# An antibody Fv against the molybdopterin synthase sulfur carrier subunit

A binder at this site faced a mixed chemical problem: covering hydrophobic side chains on exposed strands while accommodating the charged and polar groups around them. The target was the molybdopterin synthase sulfur carrier subunit from Alphaproteobacteria. The structures and binding effects described here may be plausible, but all were computed rather than measured.

Target sequence: MITCVYFAWVREGIGCESETIAPPADCTSLADIIHWLKGQSPGHHRVLADPSALRFAINLDHATLESPIREGDELAIFPPITGG

Starting Fv: VH: EVQLVESGGGVVQPGRSLRLSCAASGFTESDRTMHWVRQAPGKGPEWVAVIGNDGGRTHSADSVKGRFTISRDNSFNTLYLQMNSLGPEDTAVYYCARPRDTGVTILLAMILAFWGQGTLVTVSS VL: QSVLTQPPSVSGAPGQRVTISCTGSSSDWDVFFDLHWYQQLPGRAPKLLIFDDGQRDSGVPDRFSGSKSGTSASLAITGLQTEDEAYYYCQSVGFPRSPGVFGGGTKVTVL

This is the structural model for those sequences.
Amino acid sequence: MITCVYFAWVREGIGCESETIAPPADCTSLADIIHWLKGQSPGHHRVLADPSALRFAINLDHATLESPIREGDELAIFPPITGG
Amino acid sequence: EVQLVESGGGVVQPGRSLRLSCAASGFTESDRTMHWVRQAPGKGPEWVAVIGNDGGRTHSADSVKGRFTISRDNSFNTLYLQMNSLGPEDTAVYYCARPRDTGVTILLAMILAFWGQGTLVTVSS
Amino acid sequence: QSVLTQPPSVSGAPGQRVTISCTGSSSDWDVFFDLHWYQQLPGRAPKLLIFDDGQRDSGVPDRFSGSKSGTSASLAITGLQTEDEAYYYCQSVGFPRSPGVFGGGTKVTVL
């Protein structure tokens, strides 16, 4: 089980602030998780279509698509700062 | 009724260590993240550290990373902060805090609905 | 590191309206989503007042209200009362190095 936390237009597009997911056991990287998540709803597909437009944290640390992800991890998905 | 009571504060010399405790009651949940937040005199609060519900995942502010260690004993609903290599910049009231209930236990739960009354740490030569 | 900027003080007479601004820096990786507000009476711990930009915590009077637009947020207190004299702090998420960033605080003085 992995807990996902969503912010800003990611939250609005997916339709919830957080959710607990049970991805297939062979999803071991963040890239695997994002690919699997895109299939969960039209909102997930739309929001996660271009991962380069997003930022990720696993257990509050910076993460990349190559980062490993494990049972019990907390994944945050949010947009970057767009200026000021 | 949720209650959080900090203890272990005091006056210490620079370079010394101190261990803070937070006794929790009114909830017996291993399903809650817990936080330490400090407030220097005349300043706003500063988040210090968070620990996950199982005690295995922790994260600390850059200002204390490597010096402070957060831990918990869920059997006694107690939260700890081990503070090493203390300097004058660490002088503050230290609060333990618990997030508002949202139905999901997450490290990013920073709507801090429950606070203790704090324990003062003074680092002075 | 992320910064939430608040005016150091505001004041008003009993019955008046005061507003407190909170403005986030957008110069770094830190992002400011979902503003929360805390009231701190002298000698006391902070108390949650407003969460998720404008939702009042249990028991908070409706004369307290929050709003947010972009990286700016505002707490309004209408019908100002003497017991509202306190410090008020805004707070937001501040990735990646802090799950929560607080403003420096605004003292509300009731004249």
């Amino acid at each position: 089980m992995i807990t996902c936390v969503y912010f800003a237009w990611v939250r609005e597009g997916i339709g919830c602030e957080s959710e607990t997911i049970a991805p297939p056991a062979d999803c071991t990287s963040l890239a695997d998780i994002i690919h699997w998540l895109k299939g969960q709803s039209p909102g997930h597909h739309r929001v996660l279509a271009d991962p380069s437009a997003l930022r990720f944290a696993i257990n509050l640390d910076h993460a990349t698509l190559e980062s490993p992800i494990r049972e019990g991890d907390e994944l945050a998905i949010f947009p970057p700062i767009t200026g000021g | 009724e949720v209650q959080l009571v900090e203890s272990g504060g005091g006056v210490v010399q620079p370079g010394r260590s101190l261990r803070l405790s937070c006794a929790a009651s009114g909830f017996t949940e291993s399903d809650r993240t817990m936080h330490w937040v400090r407030q220097a005199p005349g300043k706003g609060p500063e988040w210090v550290a968070v620990i996950g519900n199982d005690g295995g995942r922790t994260h600390s502010a850059d200002s204390v990373k490597g010096r402070f260690t957060i831990s918990r004993d869920n059997s006694f609903n107690t939260l700890y902060l081990q503070m090493n290599s203390l300097g004058p910049e660490d002088t503050a009231v230290y609060y333990c805090a618990r997030p508002r209930d949202t139905g999901v236990t997450i490290l990013l739960a920073m709507i801090l609905a429950f606070w203790g009354q704090g324990t003062l740490v003074t680092v002075s030569s | 590191q992320s910064v939430l900027t608040q005016p150091p003080s505001v004041s008003g007479a009993p019955g008046q309206r005061v507003t407190i601004s909170c403005t986030g820096s957008s110069s770094d990786w830190d992002v400011f989503f979902d503003l929360h507000w805390y009231q701190q009476l002298p000698g006391r711990a902070p108390k949650l007042l407003i969460f998720d930009d404008g939702q009042r915590d249990s028991g908070v009077p409706d004369r307290f209200s929050g709003s947010k637009s972009g990286t700016s947020a505002s707490l309004a207190i209408t019908g100002l009362q003497t017991e509202d004299e306190a410090y008020y702090y805004c707070q937001s998420v501040g990735f990646p190095r802090s799950p929560g960033v607080f403003g420096g605080g605004t003292k509300v003085t009731v004249l």

Numbering is sequential along each chain. Binder residues are marked VH or VL.

## CDR-H3 and the hydrophobic face

Round 1 combined VH L107F, VH L108Q and VL P96T, and the modelled interface deteriorated sharply. The two CDR-H3 leucines had together covered target V5, F7 and L60, their backbones hydrogen-bonding to target E74, while the CDR-L3 proline lay against target H62. The variant could not be placed reliably. Polar glutamine plausibly suited this greasy patch poorly, though no edit was isolated.

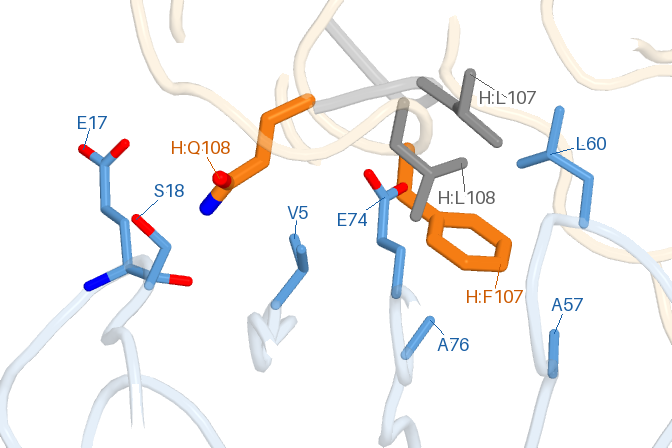
VH L107F and VH L108Q are overlaid on the earlier pose, with old side chains gray, new ones orange and target residues, including V5, L60 and E74, blue. Here and below, any dashes link polar atoms that lie close in one sampled model; the text counts only contacts that most of the models share.

In round 2, VH R57K with VH I106P scored about level with the starting design, which remained the running best. The CDR-H2 lysine hydrogen-bonded to the backbone of target G72, which arginine had only grazed. The CDR-H3 proline kept isoleucine's contacts with target V5 and E74 and added S18. Elsewhere VL F33 lost target P79, perhaps offsetting these gains.

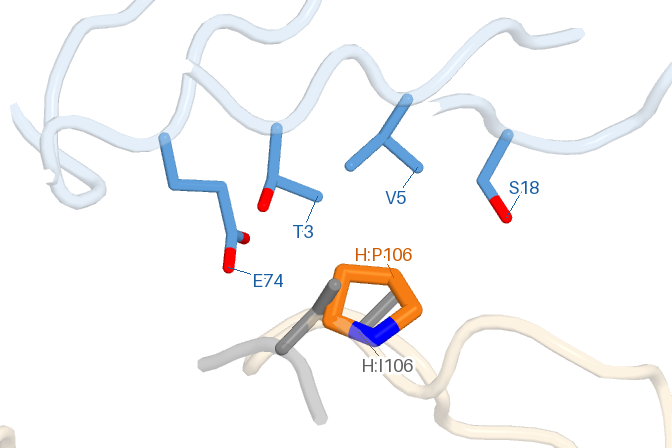
VH I106P is shown with target T3, V5, S18 and E74.

Round 3 paired VH H59Y with VL F33K and was predicted to bind far worse. The CDR-H2 histidine had rested on target L60, and the CDR-L1 phenylalanine on target F7, A8, F78 and P79. No dependable pose emerged, but putting a charge in place of a ring among these nonpolar residues was a likely cost.

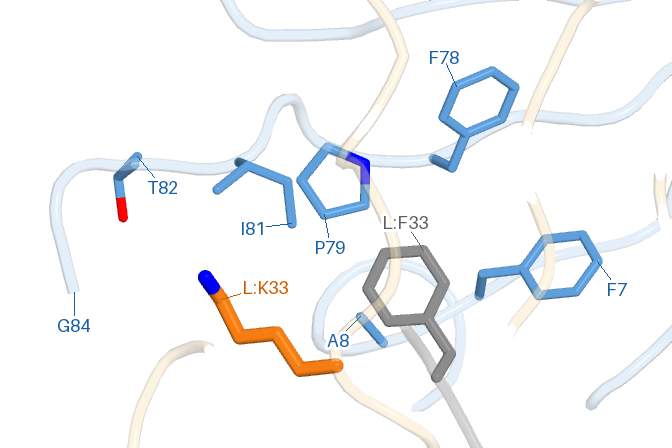
VL F33K is shown with target F7, A8, F78 and P79.

VH R57Y and VH L107W, in round 4, scored below the running best. The arginine had been peripheral, whereas the leucine had fitted against target N59, L60 and E74. Tryptophan may have been too bulky there, although the variant's placement was too uncertain to tell.

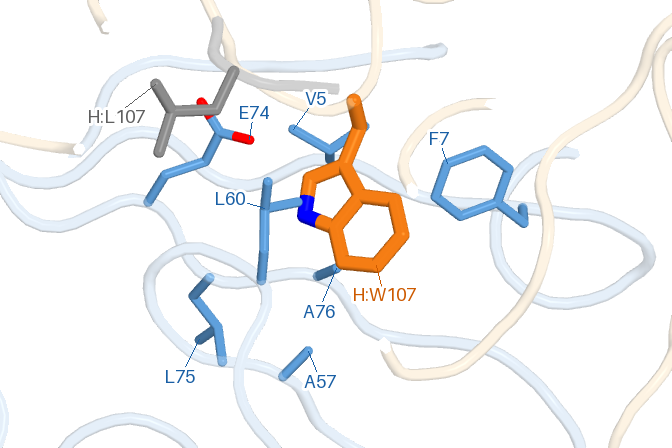
VH L107W is overlaid on the earlier pose near target V5, L60 and E74.

## The rim and the surroundings of target L60

Round 5 introduced VH V50I and VL S26L, which together were predicted to destabilize the complex. The CDR-H2 valine had only brushed target L60, and the CDR-L1 serine had no lasting target contact. With no trustworthy pose for the variant, the contacts did not explain the loss.

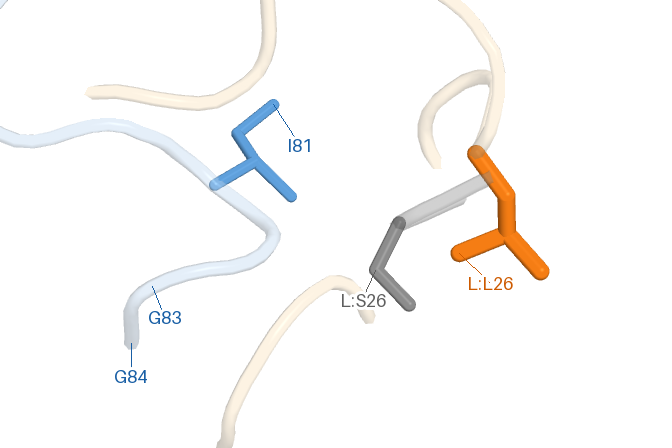
VL S26L is shown with target I81, G83 and G84.

Round 6 combined VH I106P, VL D30E and VL P99L. The modelled interface improved, and all three edits entered the running best. The new proline lay against target T3, V5, S18 and E74, the CDR-L3 leucine took over the contact with target L60, and the CDR-L1 glutamate, like aspartate, hardly reached target I81. Elsewhere VL D52 gained a salt bridge to target R11 and VL D34 a hydrogen bond to the backbone of target A8, although VH L107 lost target L60. Since VH I106P had brought no net gain in round 2, its partners probably mattered.

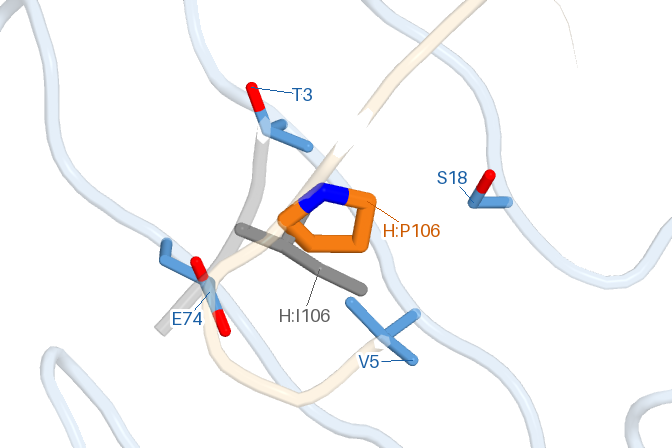
VH I106P appears beside target T3, V5, S18 and E74.

## The VL loops at target R11 and F78

With VL S26N, VL F33K and VL D53I, round 7 scored far below the running best. The serine had made no steady contact and the CDR-L2 aspartate had only skirted target R11, so the main packing at stake was the phenylalanine's. The pose was unresolved, but a second large loss involving VL F33K suggested that the ring mattered.

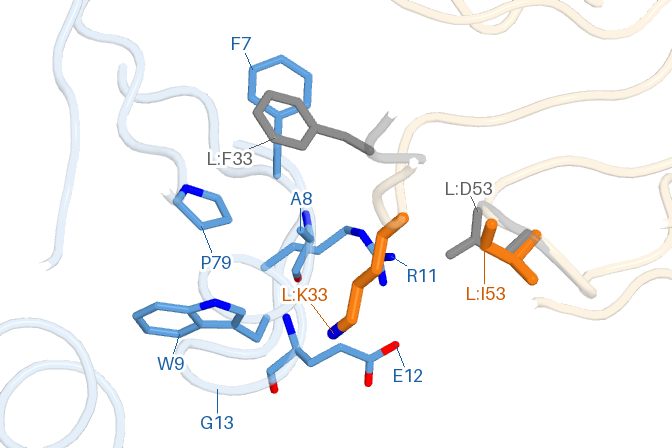
VL F33K and VL D53I are overlaid on the earlier pose near target F7, A8, R11 and P79.

Round 8 made VH L107K and VL D34I, and predicted binding was much worse. The leucine had leaned on target E74. The CDR-L1 aspartate had bonded to the backbone of target A8 and paired with target R11, neither of which an isoleucine side chain can do. Lysine might have paired with target E74, but no reliable structure supported that.

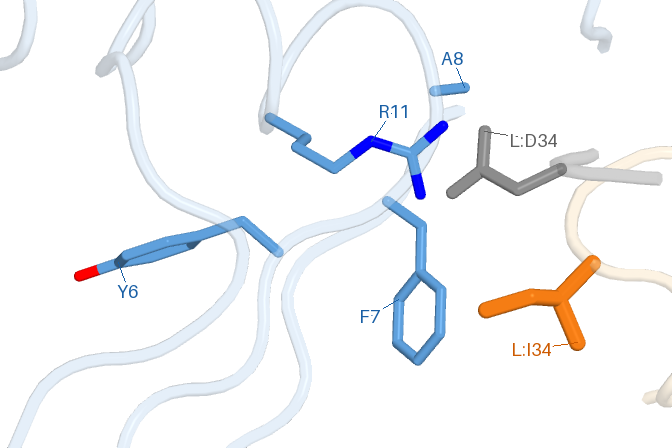
VL D34I is shown with target Y6, F7, A8 and R11.

In round 9, VH L107W and VL F95L were predicted to destabilize the complex greatly. The VH leucine had met target E74, and the CDR-L3 phenylalanine had spanned target A57, L60 and F78. The variant had no convincing pose; crowding at the first site and underfilling at the second were both possible.

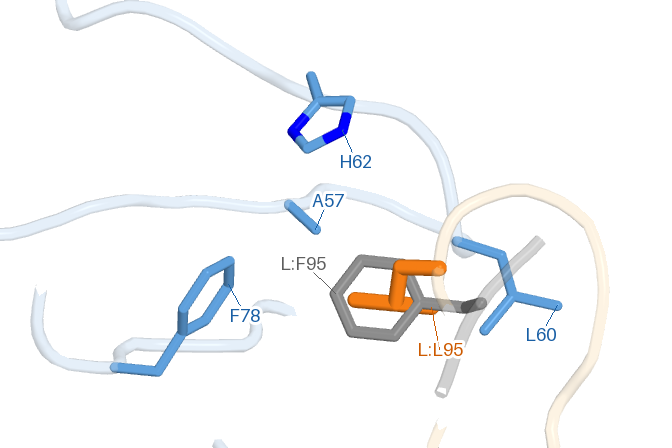
VL F95L is shown with target A57, L60, H62 and F78.

## The strand at target S18 and the target's C-terminal tail

Round 10 paired VH V104G with VL S26L and scored above the running best, so both edits were carried forward. Glycine, like valine, made little contact, but its CDR-H3 neighbours VH T102 and VH G103 gained hydrogen bonds to target S18, perhaps because the loop could bend more freely. The leucine reached target G83, giving that position a steady contact, and VL F95 added target H62. VL S26L had also been part of the loss in round 5, so its own contribution remained unclear.

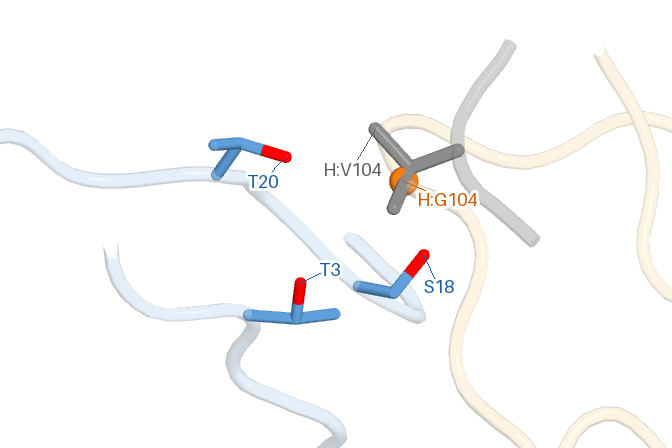
VH V104G is shown with target T3, S18 and T20.

Round 11 brought VH G104V, VL F33E and VL F95G, and the modelled interface deteriorated severely. The restored valine's backbone bonded to target S18, but the bonds from VH T102 and VH G103 disappeared. Glutamate touched target A8 and P79 while giving up F78 and I81, and glycine kept none of the CDR-L3 ring's packing. VL W29 picked up target A57, L60 and F78, apparently without making up for the two rings.

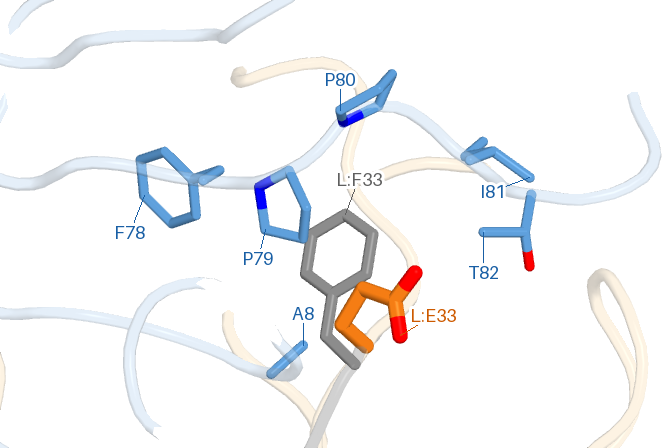
VL F33E is shown with target A8, F78, P79 and I81.

VH T102D, VH G104R and VL L26S, in round 12, were predicted to bind far worse. None of the new residues held a target contact. The hydrogen bonds to target S18 and the packing on G83 vanished, as did the salt bridge from VH R100 to target E17. Threonine had lain against that glutamate, which may have repelled the incoming aspartate.

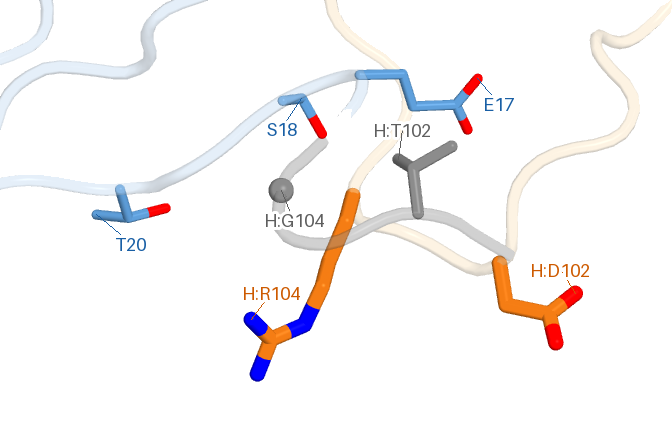
VH G104R and VH T102D are shown with target E17, S18 and T20.

Round 13 combined VH G103Y, VL L26S and VL L99P and scored far below the running best. These positions lost their respective contacts with target S18, G83 and L60, and VH T102 and VH P106 also let go of target S18. Tyrosine may have disfavored a loop shape open to glycine, though the two reversions could also have contributed.

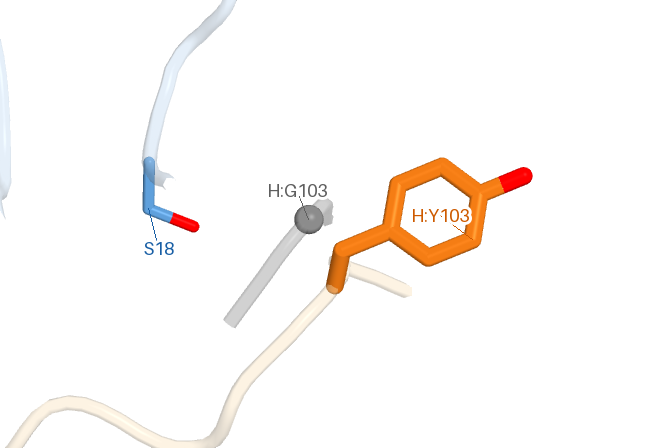
VH G103Y is shown with target S18.

## Around target F7 and F78

In round 14, VH T105S with VL D34H was predicted to destabilize the complex strongly. The CDR-H3 threonine had scarcely met target T3, whereas the aspartate had engaged target F7, A8 and R11. The variant's position was uncertain, but histidine, like isoleucine earlier, lacked the negative charge that probably suited this site.

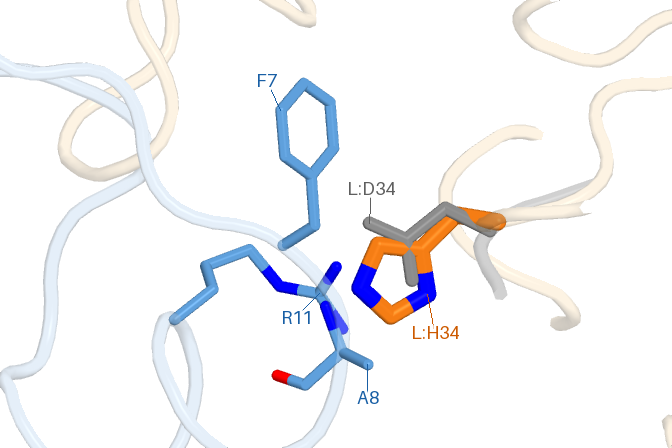
VL D34H is overlaid on the earlier pose near target F7, A8 and R11.

Round 15 made VH G104Q and VL F95N, and the modelled interface deteriorated greatly. Glycine had only grazed target S18 and T20, while phenylalanine had covered target A57, L60, H62 and F78. No reliable pose was found. Small, polar asparagine was probably a poor substitute for the ring, and glutamine may have restricted CDR-H3.

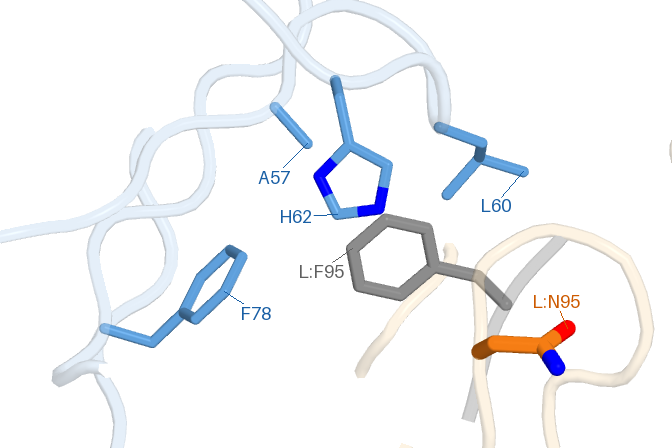
VL F95N is overlaid on the earlier pose near target A57, L60, H62 and F78.

## The whole interface

The overall best design came from round 10 and carried VH V104G, VH I106P, VL S26L, VL D30E and VL P99L. It was predicted to bind far better than the start, with moderate confidence in its modelled interface.

Final Fv: VH: EVQLVESGGGVVQPGRSLRLSCAASGFTESDRTMHWVRQAPGKGPEWVAVIGNDGGRTHSADSVKGRFTISRDNSFNTLYLQMNSLGPEDTAVYYCARPRDTGGTPLLAMILAFWGQGTLVTVSS VL: QSVLTQPPSVSGAPGQRVTISCTGSLSDWEVFFDLHWYQQLPGRAPKLLIFDDGQRDSGVPDRFSGSKSGTSASLAITGLQTEDEAYYYCQSVGFPRSLGVFGGGTKVTVL

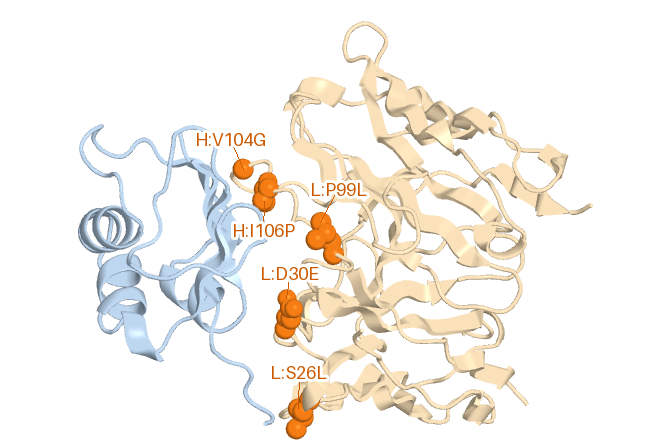
The final complex is shown with the target pale blue, the binder pale orange and side chains that differ from the start as orange spheres.

The predictions favored a hydrophobic centre: aromatic rings at VL F33 and VL F95 around target F78, and leucines at VH 108 and VL 99 covering target V5, F7 and L60 between them. Around it they favored complementary charges, with VL D34 and VL D52 facing target R11, VH R100 facing target E17 and VH R57 facing target E74. Target E74 also took backbone hydrogen bonds from VH L107 and VH L108. Beside target S18, the preferred loop had small, uncharged residues at VH T102, G103 and G104, with VH P106 lying across the strands. At the rim, VL L26 reached the target's tail.

The predictions argued against charged or polar replacements in the hydrophobic centre, removal of the acid at VL 34, aromatics or lysine at VH 107, and bulk or charge at VH 102 to 104. Because every round combined edits, these preferences for individual positions remained inferences.